# Tuning a nanobody against a bacterial triosephosphate isomerase

The target, a bacterial form of the glycolytic enzyme triosephosphate isomerase: MRRPLLVANWKMHKDRGEARVYADALRDALTDPELGAGEIVIAPPFTALETLAAALVGSPIALGAQDVSPEAEGAHTGEVSAPMLADLGCKYCIVGHSERRGQHGETSAQVSAKAGALLKAGLRPILCVGETQAQRAAGKTAEIVAEQLQVSLPRIDPPAAGNLVVAYEPIWAIGTGVTATPEQAQEVHALLRKHLRTVFGAEAEKVRLQYGGSVGPGNIQALMSQPDIDGALIGNASLTPETFGQIIANSYLENTSP

The starting nanobody: QVQLQESGGGLVQAGGSLRLSCAASGRTSRSRIMGWFRQAPGKEREFVTAIAMAFDSSNYADSVKGRFTISRDNAKNTAYLQMNSLKPEDTAVYYCAGKSLLGRRFRSGYRYWGQGTQVTVSS

Modelled complex:
């Protein structure tokens, strides 16, 4: 079945020293690499990627990036390519984050090109979709997220569908302490799964769907108990190793079977 | 690998308290979640509580919330279960169990088990 995926999106936080201290603390708490069930990712700013790559050697914690160029190389001053991220040891990369769509005018077509570049380089895109408060209040959520997903999807042969991750970001719930109920989140995650089935058939069941609204230690269990919530893309609550560690622990404490 | 040893069981009157201990030895890094299960005669083993040893996080069965408290002492690799306001329904063999933090959320999870300690609550 789907492997849980918890991603710490640091956004524009932490210099190299702060990143190293964080990584050491979290790695020490997760020193048993036994396996294989869930994935933990830290996505720092570009400036901290190499520092984290070194600090996380031998740990179960994977490295991710927060953005990428759709181009493999060339005259793109200021951009970072997917081959460059692969060289640093990144396994994941966020594309189409609401802050980039909203503040930088990033379009779903650009997101598709970025996701395609990541897949060509052997990385896994975390493709973000989500509606604004106005769109939700107008009853447009289903229409908006389906269109965003449809246009943002790169070409993927169905057997490779599991290399795609999709994050649902209800923009009204990002970083505010206000968040969707588990049922509200699941309703949208189920819609996204249905759309993925029209594209990938049975392979859509391999695509991990993350909740990217406000997530903390108190709500992660209820969110991940839903059938189509496979993890979280976590902002503010990921900025300390203690709070992120509590989110990790709480996601696994829910399993009460002997 | 990991060996778990419970202690602190016994006979107590309803309304009373007991404190159970679970000491882990061996490769204790592999038991990052430690928990308690109980089994009454003729019933299936049921979850009571668990704690993540590296983080300040715990989970409780509804039947024990507000009455039981789990805690840890990492220097001693020991989890403790403080049981207050005990009821005859709490009578059971209590088992300490352990698992890795990063185990699959939907698989039967606890891999290491103690021998159990009897708790009997008389009315």
């Amino acid at each position: 079945m789907r492997r849980p995926l918890l991603v710490a999106n640091w956004k524009m936080h932490k210099d190299r020293g702060e990143a190293r201290v964080y990584a050491d603390a979290l790695r020490d708490a997760l020193t048993d690499p036994e396996l294989g069930a869930g994935e933990i990712v830290i996505a720092p700013p570009f400036t901290a990627l190499e520092t984290l790559a070194a600090a996380l050697v031998g740990s179960p914690i994977a490295l991710g990036a927060q953005d990428v160029s759709p181009e493999a190389e060339g005259a793109h001053t200021g951009e970072v390519s997917a081959p460059m991220l692969a060289d640093l040891g990144c396994k994941y990369c966020i594309v189409g984050h609401s802050e980039r769509r909203g503040q930088h005018g990033e379009t779903s077509a650009q997101v598709s090109a970025k996701a395609g570049a990541l897949l060509k380089a052997g990385l896994r895109p975390i493709l973000c979709v989500g509606e604004t408060q106005a769109q939700r209040a107008a009853g447009k959520t289903a229409e908006i997220v389906a269109e965003q997903l449809q246009v943002s999807l790169p070409r993927i042969d169905p057997p490779a569908a599991g290399n795609l991750v999709v994050a649902y970001e209800p923009i009204w719930a990002i970083g505010t302490g206000v968040t969707a109920t588990p049922e509200q989140a699941q309703e949208v995650h189920a819609l996204l799964r249905k759309h993925l089935r029209t594209v990938f058939g049975a392979e859509a069941e391999k695509v991990r769907l993350q909740y990217g609204g406000s997530v903390g230690p108190g709500n992660i269990q209820a969110l991940m108990s839903q059938p189509d919530i496979d993890g979280a893309l976590i902002g503010n609550a990921s900025l300390t190793p203690e709070t992120f560690g509590q989110i990790i622990a709480n996601s696994y404490l829910e399993n009460t079977s002997p | 690998q990991v060996q778990l040893q419970e202690s602190g069981g016994g006979l107590v009157q309803a309304g009373g308290s007991l404190r159970l201990s679970c000491a882990a030895s061996g490769r204790t890094s592999r038991s990052r979640i430690m928990g308690w299960f109980r089994q009454a005669p003729g019933k299936e083993r049921e979850f009571v509580t668990a704690i993540a040893m590296a983080f300040d996080s715990s989970n409780y069965a509804d039947s024990v919330k507000g009455r039981f408290t789990i805690s840890r002492d990492n220097a001693k690799n020991t989890a403790y279960l403080q049981m207050n306001s005990l009821k005859p329904e709490d009578t059971a063999v209590y088992y300490c169990a352990g698992k890795s933090l990063l185990g699959r959320r939907f698989r039967s999870g606890y891999r290491y088990w103690g021998q159990g300690t009897q708790v009997t609550v008389s009315s």

The site lies mainly on two stretches of the target: a helix and loop around Leu26 to Ala37, and the C-terminal helix and tail, from Pro241 to Pro258. The nanobody meets it with its three binding loops (CDR1, CDR2 and CDR3) and part of its framework. Residues are numbered sequentially along each chain, not by an antibody scheme.

All structures and outcomes here are computational predictions, not measurements. Each trial mutates the running best nanobody and is compared with it.

## Trial 1: Lys99→Leu and Tyr110→Leu

With Lys99→Leu and Tyr110→Leu in CDR3, computed binding goes down sharply. In the starting design, Lys99 only grazes target Tyr252 and Asn255, while Tyr110 rests against target Pro258. The variant cannot be placed on the target with confidence, so its contacts are unknown. Losing either the charge or the aromatic ring could be responsible.

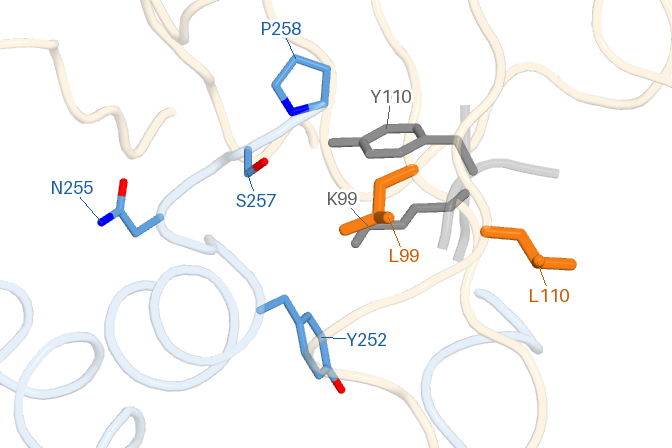
Lys99→Leu and Tyr110→Leu near target Tyr252, Asn255 and Pro258, with old side chains in gray, new ones in orange and target residues in blue. In every panel, a dashed line is a polar contact in that particular model; the text follows the consensus of the predictions, so the two can differ.

## Trial 2: Ser57→Ala

Ser57→Ala, in CDR2, is expected to enhance affinity. The serine hydrogen-bonds to target Asn250, whereas alanine just brushes that residue and target Gln246, Ala249 and Leu253. Elsewhere, the nanobody's Lys99 gains a hydrogen bond to the backbone of target Tyr252.

A hydrogen bond at an interface has to repay the cost of shedding water, and this one may be worth less than a small adjustment in fit. Ala57 joins the running best.

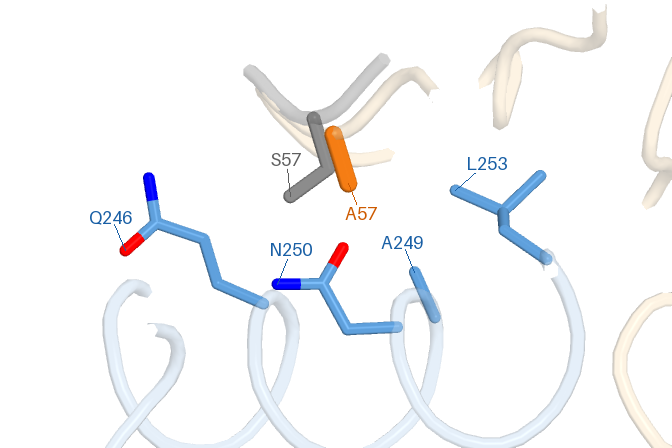
Ser57→Ala beside target Gln246, Ala249, Asn250 and Leu253.

## Trial 3: Lys99→Arg and Phe106→Gly

Predicted affinity increases with the CDR3 pair Lys99→Arg and Phe106→Gly. Arginine keeps the hydrogen bond to the backbone of target Tyr252 and adds a salt bridge to target Glu254. Phe106 had lain against target Met1 and Glu254, and the glycine instead hydrogen-bonds to that glutamate through its backbone.

The nanobody's Tyr110 also picks up a hydrogen bond to target Glu254, and its Arg105 engages target Leu253, although Ile33 loses its packing against target Tyr252. This polar network around the tail plausibly explains the gain, but neither mutation can claim it alone. Both are kept.

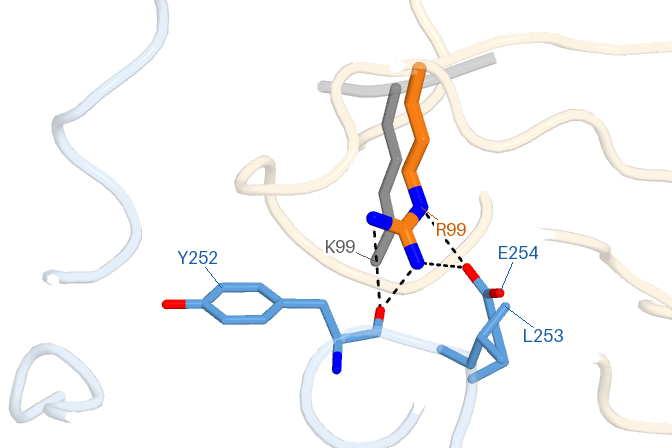
Lys99→Arg with target Tyr252, Leu253 and Glu254.

## Trial 4: Ser31→Leu and Ala50→Val

Combining Ser31→Leu in CDR1 with Ala50→Val in CDR2 gives a much poorer predicted binder. Ser31 nestles against target Leu30 and Asp32 and hydrogen-bonds to the latter's backbone. Leucine has no hydroxyl and makes no lasting contact.

Val50 presses against target Leu253, which alanine hardly reached, but the nanobody's Asn59 loses its own contact there. The lost CDR1 anchor is a plausible cause, though the valine may contribute.

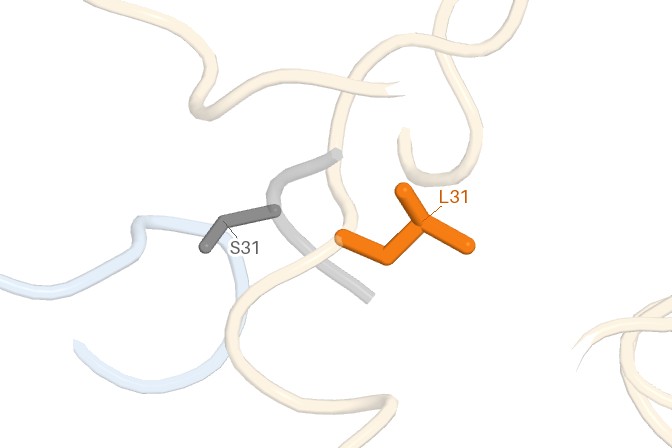
Ser31→Leu, with the old binder laid onto the new pose and no target residue close enough to be drawn.

## Trial 5: Arg105→Lys, Arg107→Glu and Gly109→Asn

Computed binding goes up when CDR3 takes Arg105→Lys, Arg107→Glu and Gly109→Asn. Like the arginine, Lys105 lies along target Tyr252, Leu253 and Glu254 and hydrogen-bonds to the Leu253 backbone. It adds hydrogen bonds to target Asn255 and the backbone of target Ser251.

Lysine's compact amino group may fit among these acceptors more neatly. Positions 107 and 109 have no stable target contact before or after, but could still affect loop shape or charge. All three mutations carry forward.

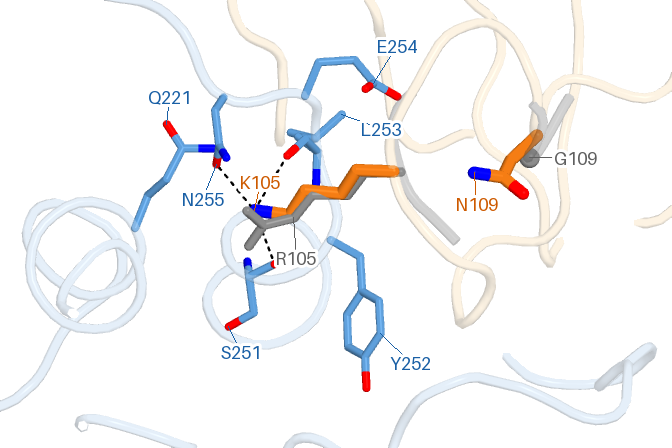
Arg105→Lys and Gly109→Asn, shown with target Gln221 and Ser251 through Asn255.

## Trial 6: Arg99→Ala

Arg99→Ala is expected to reduce affinity greatly. Alanine's methyl group can supply neither arginine's salt bridge to target Glu254 nor its hydrogen bond to the backbone of target Tyr252, and no reliable binding arrangement emerges. As the only mutation, it shows that the prediction depends heavily on this CDR3 side chain, probably as an anchor for the tail.

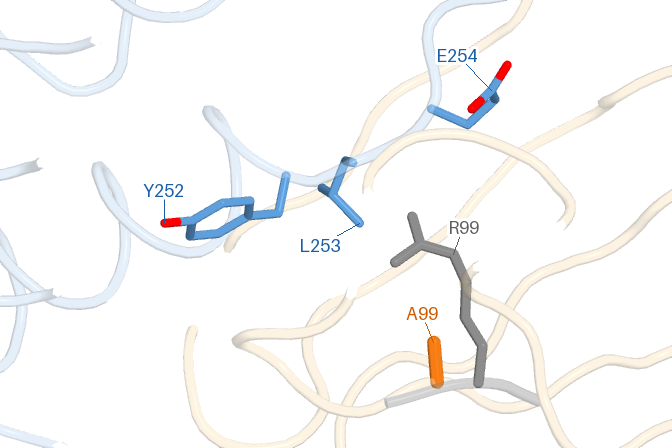
Arg99→Ala next to target Tyr252, Leu253 and Glu254.

## Trial 7: Ser31→Phe and Phe55→His

After Ser31→Phe and Phe55→His, predicted affinity decreases steeply. In the running best, CDR2's Phe55 covers a nonpolar patch formed by target Leu26, Ala29, Gly245 and Ala249. Histidine is smaller and more polar, so probably suits it less. Meanwhile, phenylalanine at 31 cannot make serine's hydrogen bond to the backbone of target Asp32. The modelled complex is too uncertain to show which matters more.

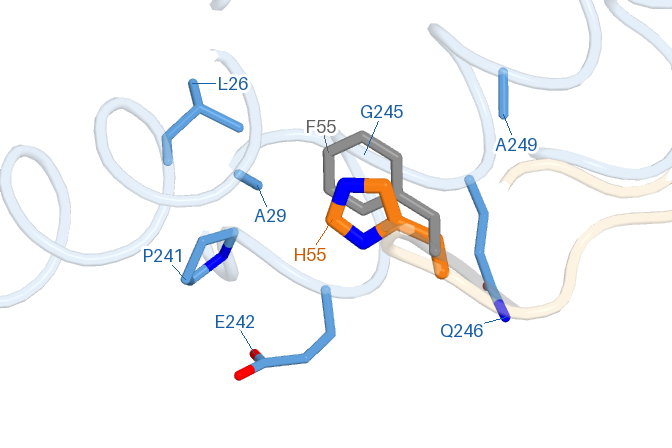
Phe55→His near target Leu26, Ala29, Gly245 and Ala249, with the variant laid onto the earlier design's pose.

## Trial 8: Ser29→Lys, Arg30→Lys and Arg99→Tyr

The variant carrying Ser29→Lys, Arg30→Lys and Arg99→Tyr is a far poorer predicted binder. The original CDR1 residues, Ser29 and Arg30, only skim the target around Thr31, while Arg99 holds target Tyr252 and Glu254. Tyrosine is large but uncharged and cannot replace the salt bridge. That makes position 99 the likeliest cause, although the variant has no trustworthy pose and the lysines are not tested separately.

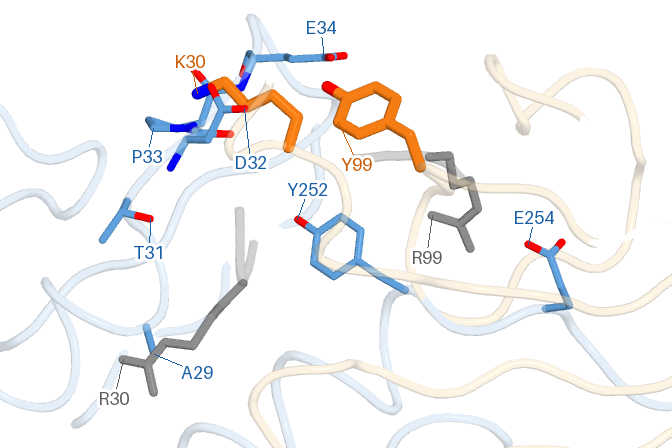
Arg99→Tyr and Arg30→Lys with target Ala29, Thr31, Tyr252 and Glu254, the variant laid onto the earlier design's pose.

## Trial 9: Gly103→Val and Tyr110→Lys

Gly103→Val and Tyr110→Lys, both in CDR3, send computed binding far down. Gly103 scarcely reaches target Ala37 and Tyr252, while valine forms a backbone hydrogen bond to target Asn255. Tyr110 packs against and hydrogen-bonds to target Glu254, but lysine merely grazes target Glu34.

The nanobody's Phe47 and Asn59 also let go of target Glu254, and its Phe37 now meets target Thr256 through Pro258. The tail seems to shift to a less favorable position.

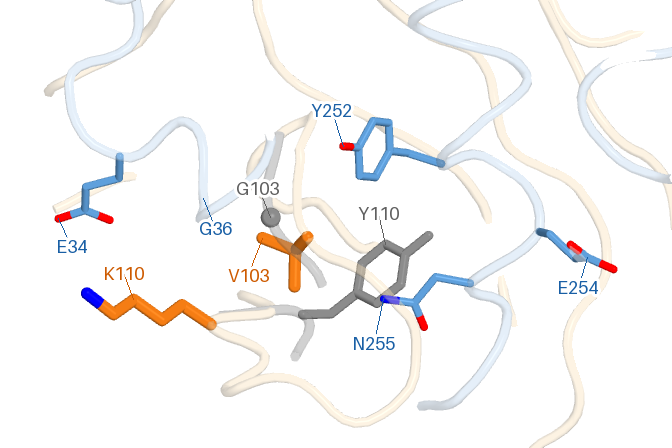
Gly103→Val and Tyr110→Lys among target Glu34, Tyr252, Glu254 and Asn255.

## Trial 10: Ala50→Leu, Phe55→Ile and Tyr110→Gln

Together, Ala50→Leu, Phe55→Ile and Tyr110→Gln are expected to reduce affinity substantially. Leucine adds bulk where Ala50 lightly touches target Leu253. Isoleucine stays hydrophobic but lacks the flat ring that Phe55 lays across the target's helices, and glutamine gives up the ring that Tyr110 sets against target Glu254. Without a dependable model of the complex, any of these could be the cause.

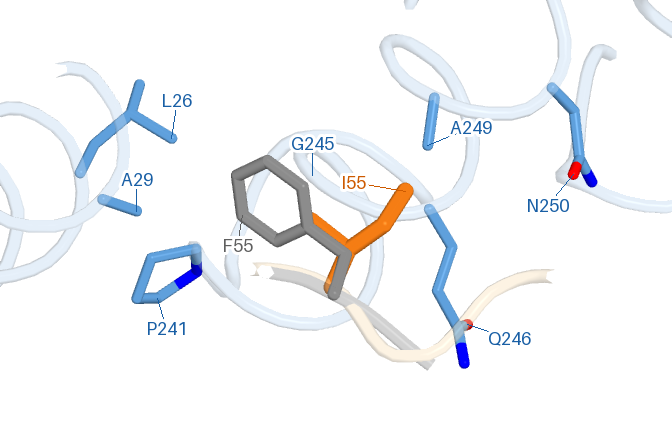
Phe55→Ile near target Leu26, Ala29, Gly245 and Ala249, with the variant laid onto the earlier design's pose.

## Trial 11: Leu101→Phe

Predicted affinity decreases with Leu101→Phe in CDR3. Leucine sits against target Leu30 and Ala249, and phenylalanine keeps those contacts while also reaching target Ile248. However, the nanobody's Asp56 loses its backbone hydrogen bond to target Gln246. The larger ring may nudge the surrounding interface out of place, costing more than the extra packing earns.

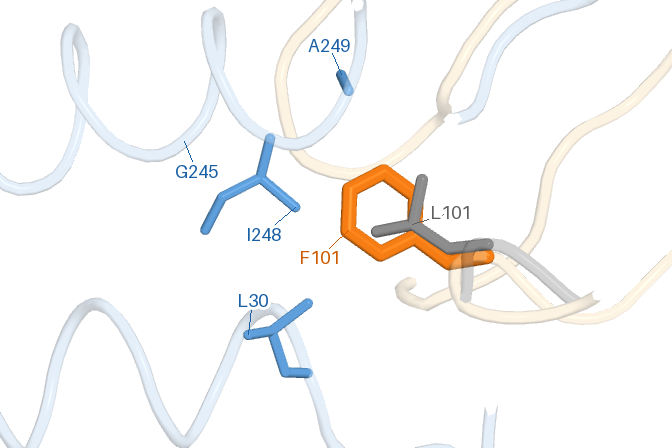
Leu101→Phe against target Leu30, Ile248 and Ala249.

## Trial 12: Arg32→Met and Gly103→Ser

Arg32→Met in CDR1 and Gly103→Ser in CDR3 yield a better predicted binder. Neither residue at 32 contacts the target consistently, but Ser103 settles against target Glu34, where glycine made only glancing contacts elsewhere.

The nanobody's Ser29 gains a hydrogen bond to target Thr31, its Ser31 packs against that threonine, and its Phe55 reaches target Leu30. These gains apparently outweigh lost packing against target Ile40 and Glu254. The running best takes both mutations, whose separate effects are unknown.

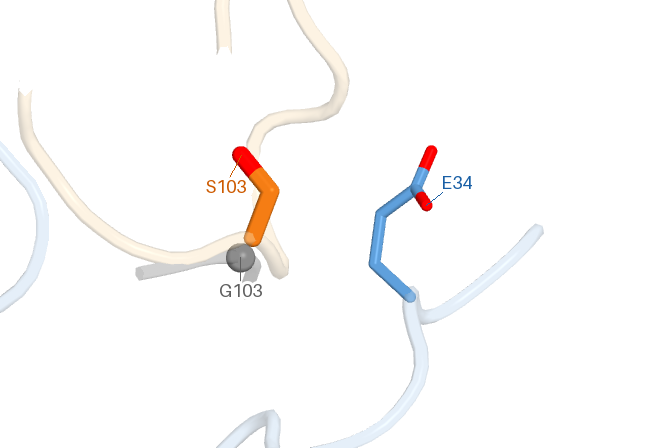
Gly103→Ser beside target Glu34.

## Trial 13: Leu101→Phe

On this updated background, Leu101→Phe makes computed binding go down a long way. The ring again adds target Ile248 to leucine's contacts with target Leu30 and Ala249. This time, the nanobody's Ser29, Ser31 and Phe55 lose the contacts they gained in trial 12. Extra bulk here seems to be paid for by neighboring loops.

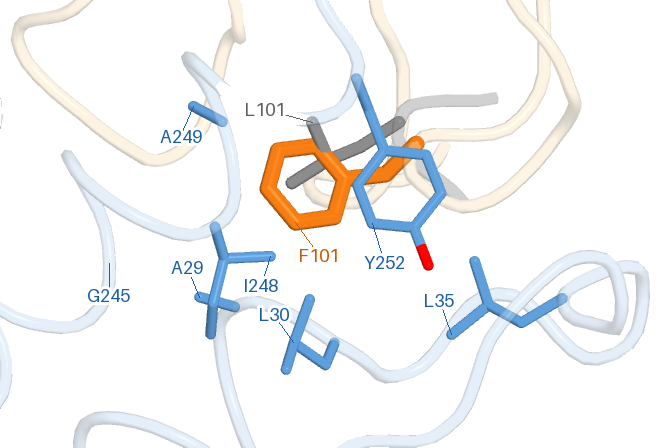
Leu101→Phe among target Leu30, Ile248, Ala249 and Tyr252.

## Trial 14: Ser31→Thr and Ala57→Phe

With Ser31→Thr and Ala57→Phe, predicted affinity decreases markedly. Ser31 now hydrogen-bonds to the backbones of target Ala29 and Thr31. Threonine, despite its hydroxyl, keeps only the packing against target Leu30.

Phe57 presses on target Gln246, Ala249, Asn250 and Leu253, which alanine only brushed, yet the nanobody's Ser29, Asp56 and Ser100 all lose hydrogen bonds to the target. Either enlarged side chain could be disturbing a close fit.

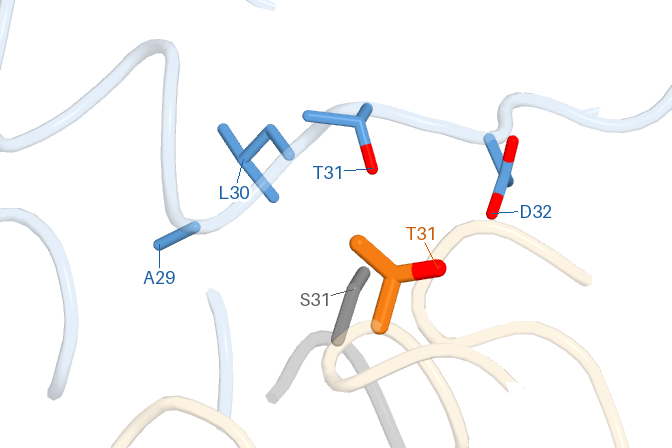
Ser31→Thr with target Ala29, Leu30, Thr31 and Asp32.

## Trial 15: Lys105→Val

Lys105→Val makes a much poorer predicted binder. Lysine hydrogen-bonds to target Asn255 and the backbones of target Ser251 and Leu253, while the short, nonpolar valine only leans on target Glu254. Over in CDR1, Ser31 loses its hydrogen bonds too. This lone mutation suggests that position 105 needs reach and a hydrogen-bond donor, which both lysine and arginine provide.

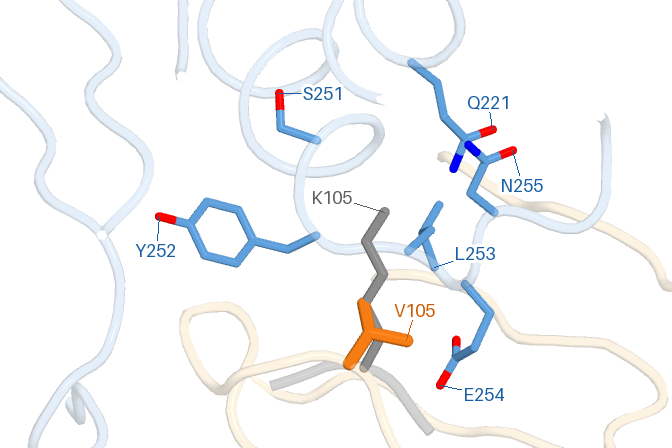
Lys105→Val alongside target Ser251 through Asn255.

## Trial 16: Leu101→Val, Gly106→Ser and Tyr110→Met

The CDR3 mutations Leu101→Val, Gly106→Ser and Tyr110→Met are expected to reduce affinity severely. Valine may be too short to match leucine's packing on target Leu30 and Ala249. Serine restricts the backbone where Gly106 skims target Glu254, and methionine lacks the hydroxyl that Tyr110 offers that glutamate. These remain possibilities, since the variant's placement on the target is unreliable.

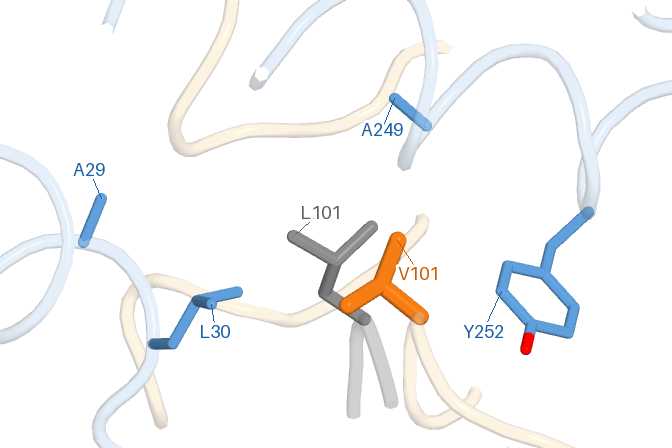
Leu101→Val near target Ala29, Leu30, Ala249 and Tyr252.

## What this target wants from a binder

The best design comes from trial 12. It carries Arg32→Met, Ser57→Ala, Lys99→Arg, Gly103→Ser, Arg105→Lys, Phe106→Gly, Arg107→Glu and Gly109→Asn, and is a far better predicted binder than the start, with a confidently modelled interface.

Its sequence: QVQLQESGGGLVQAGGSLRLSCAASGRTSRSMIMGWFRQAPGKEREFVTAIAMAFDASNYADSVKGRFTISRDNAKNTAYLQMNSLKPEDTAVYYCAGRSLLSRKGESNYRYWGQGTQVTVSS

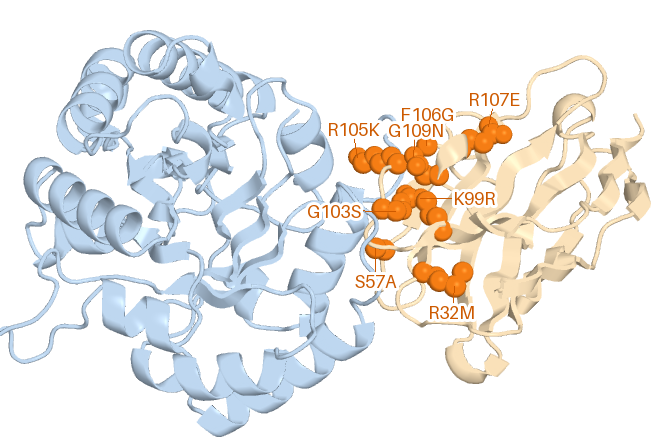
The final complex, with the target in pale blue, the nanobody in pale orange and side chains that differ from the start as orange spheres.

At the target's tail, the predictions favor long, positively charged hydrogen-bond donors. The nanobody's Arg99 holds target Tyr252 and Glu254, and its Lys105 binds target Ser251, Leu253 and Asn255. Shortening either to a nonpolar residue is very costly on its own. Tyr110 also grips target Glu254 and looks worth keeping, though it is only ever replaced alongside other mutations.

On the target's helices, the predictions favor well-fitted hydrophobic side chains: leucine at nanobody position 101 against target Leu30 and Ala249, and phenylalanine at 55 across target Leu26, Ala29, Gly245 and Ala249. Beside them they favor small residues, with alanine at 57 and serine at 31, which hydrogen-bonds to the target's backbone. The support for Phe55 and Ser31 comes only from combined mutations.

What the predictions argue against is removing the charged anchors, or adding bulk just to make more contact. Phenylalanine at 101, and the variants with larger residues at 31, 50 or 57, all lower computed binding.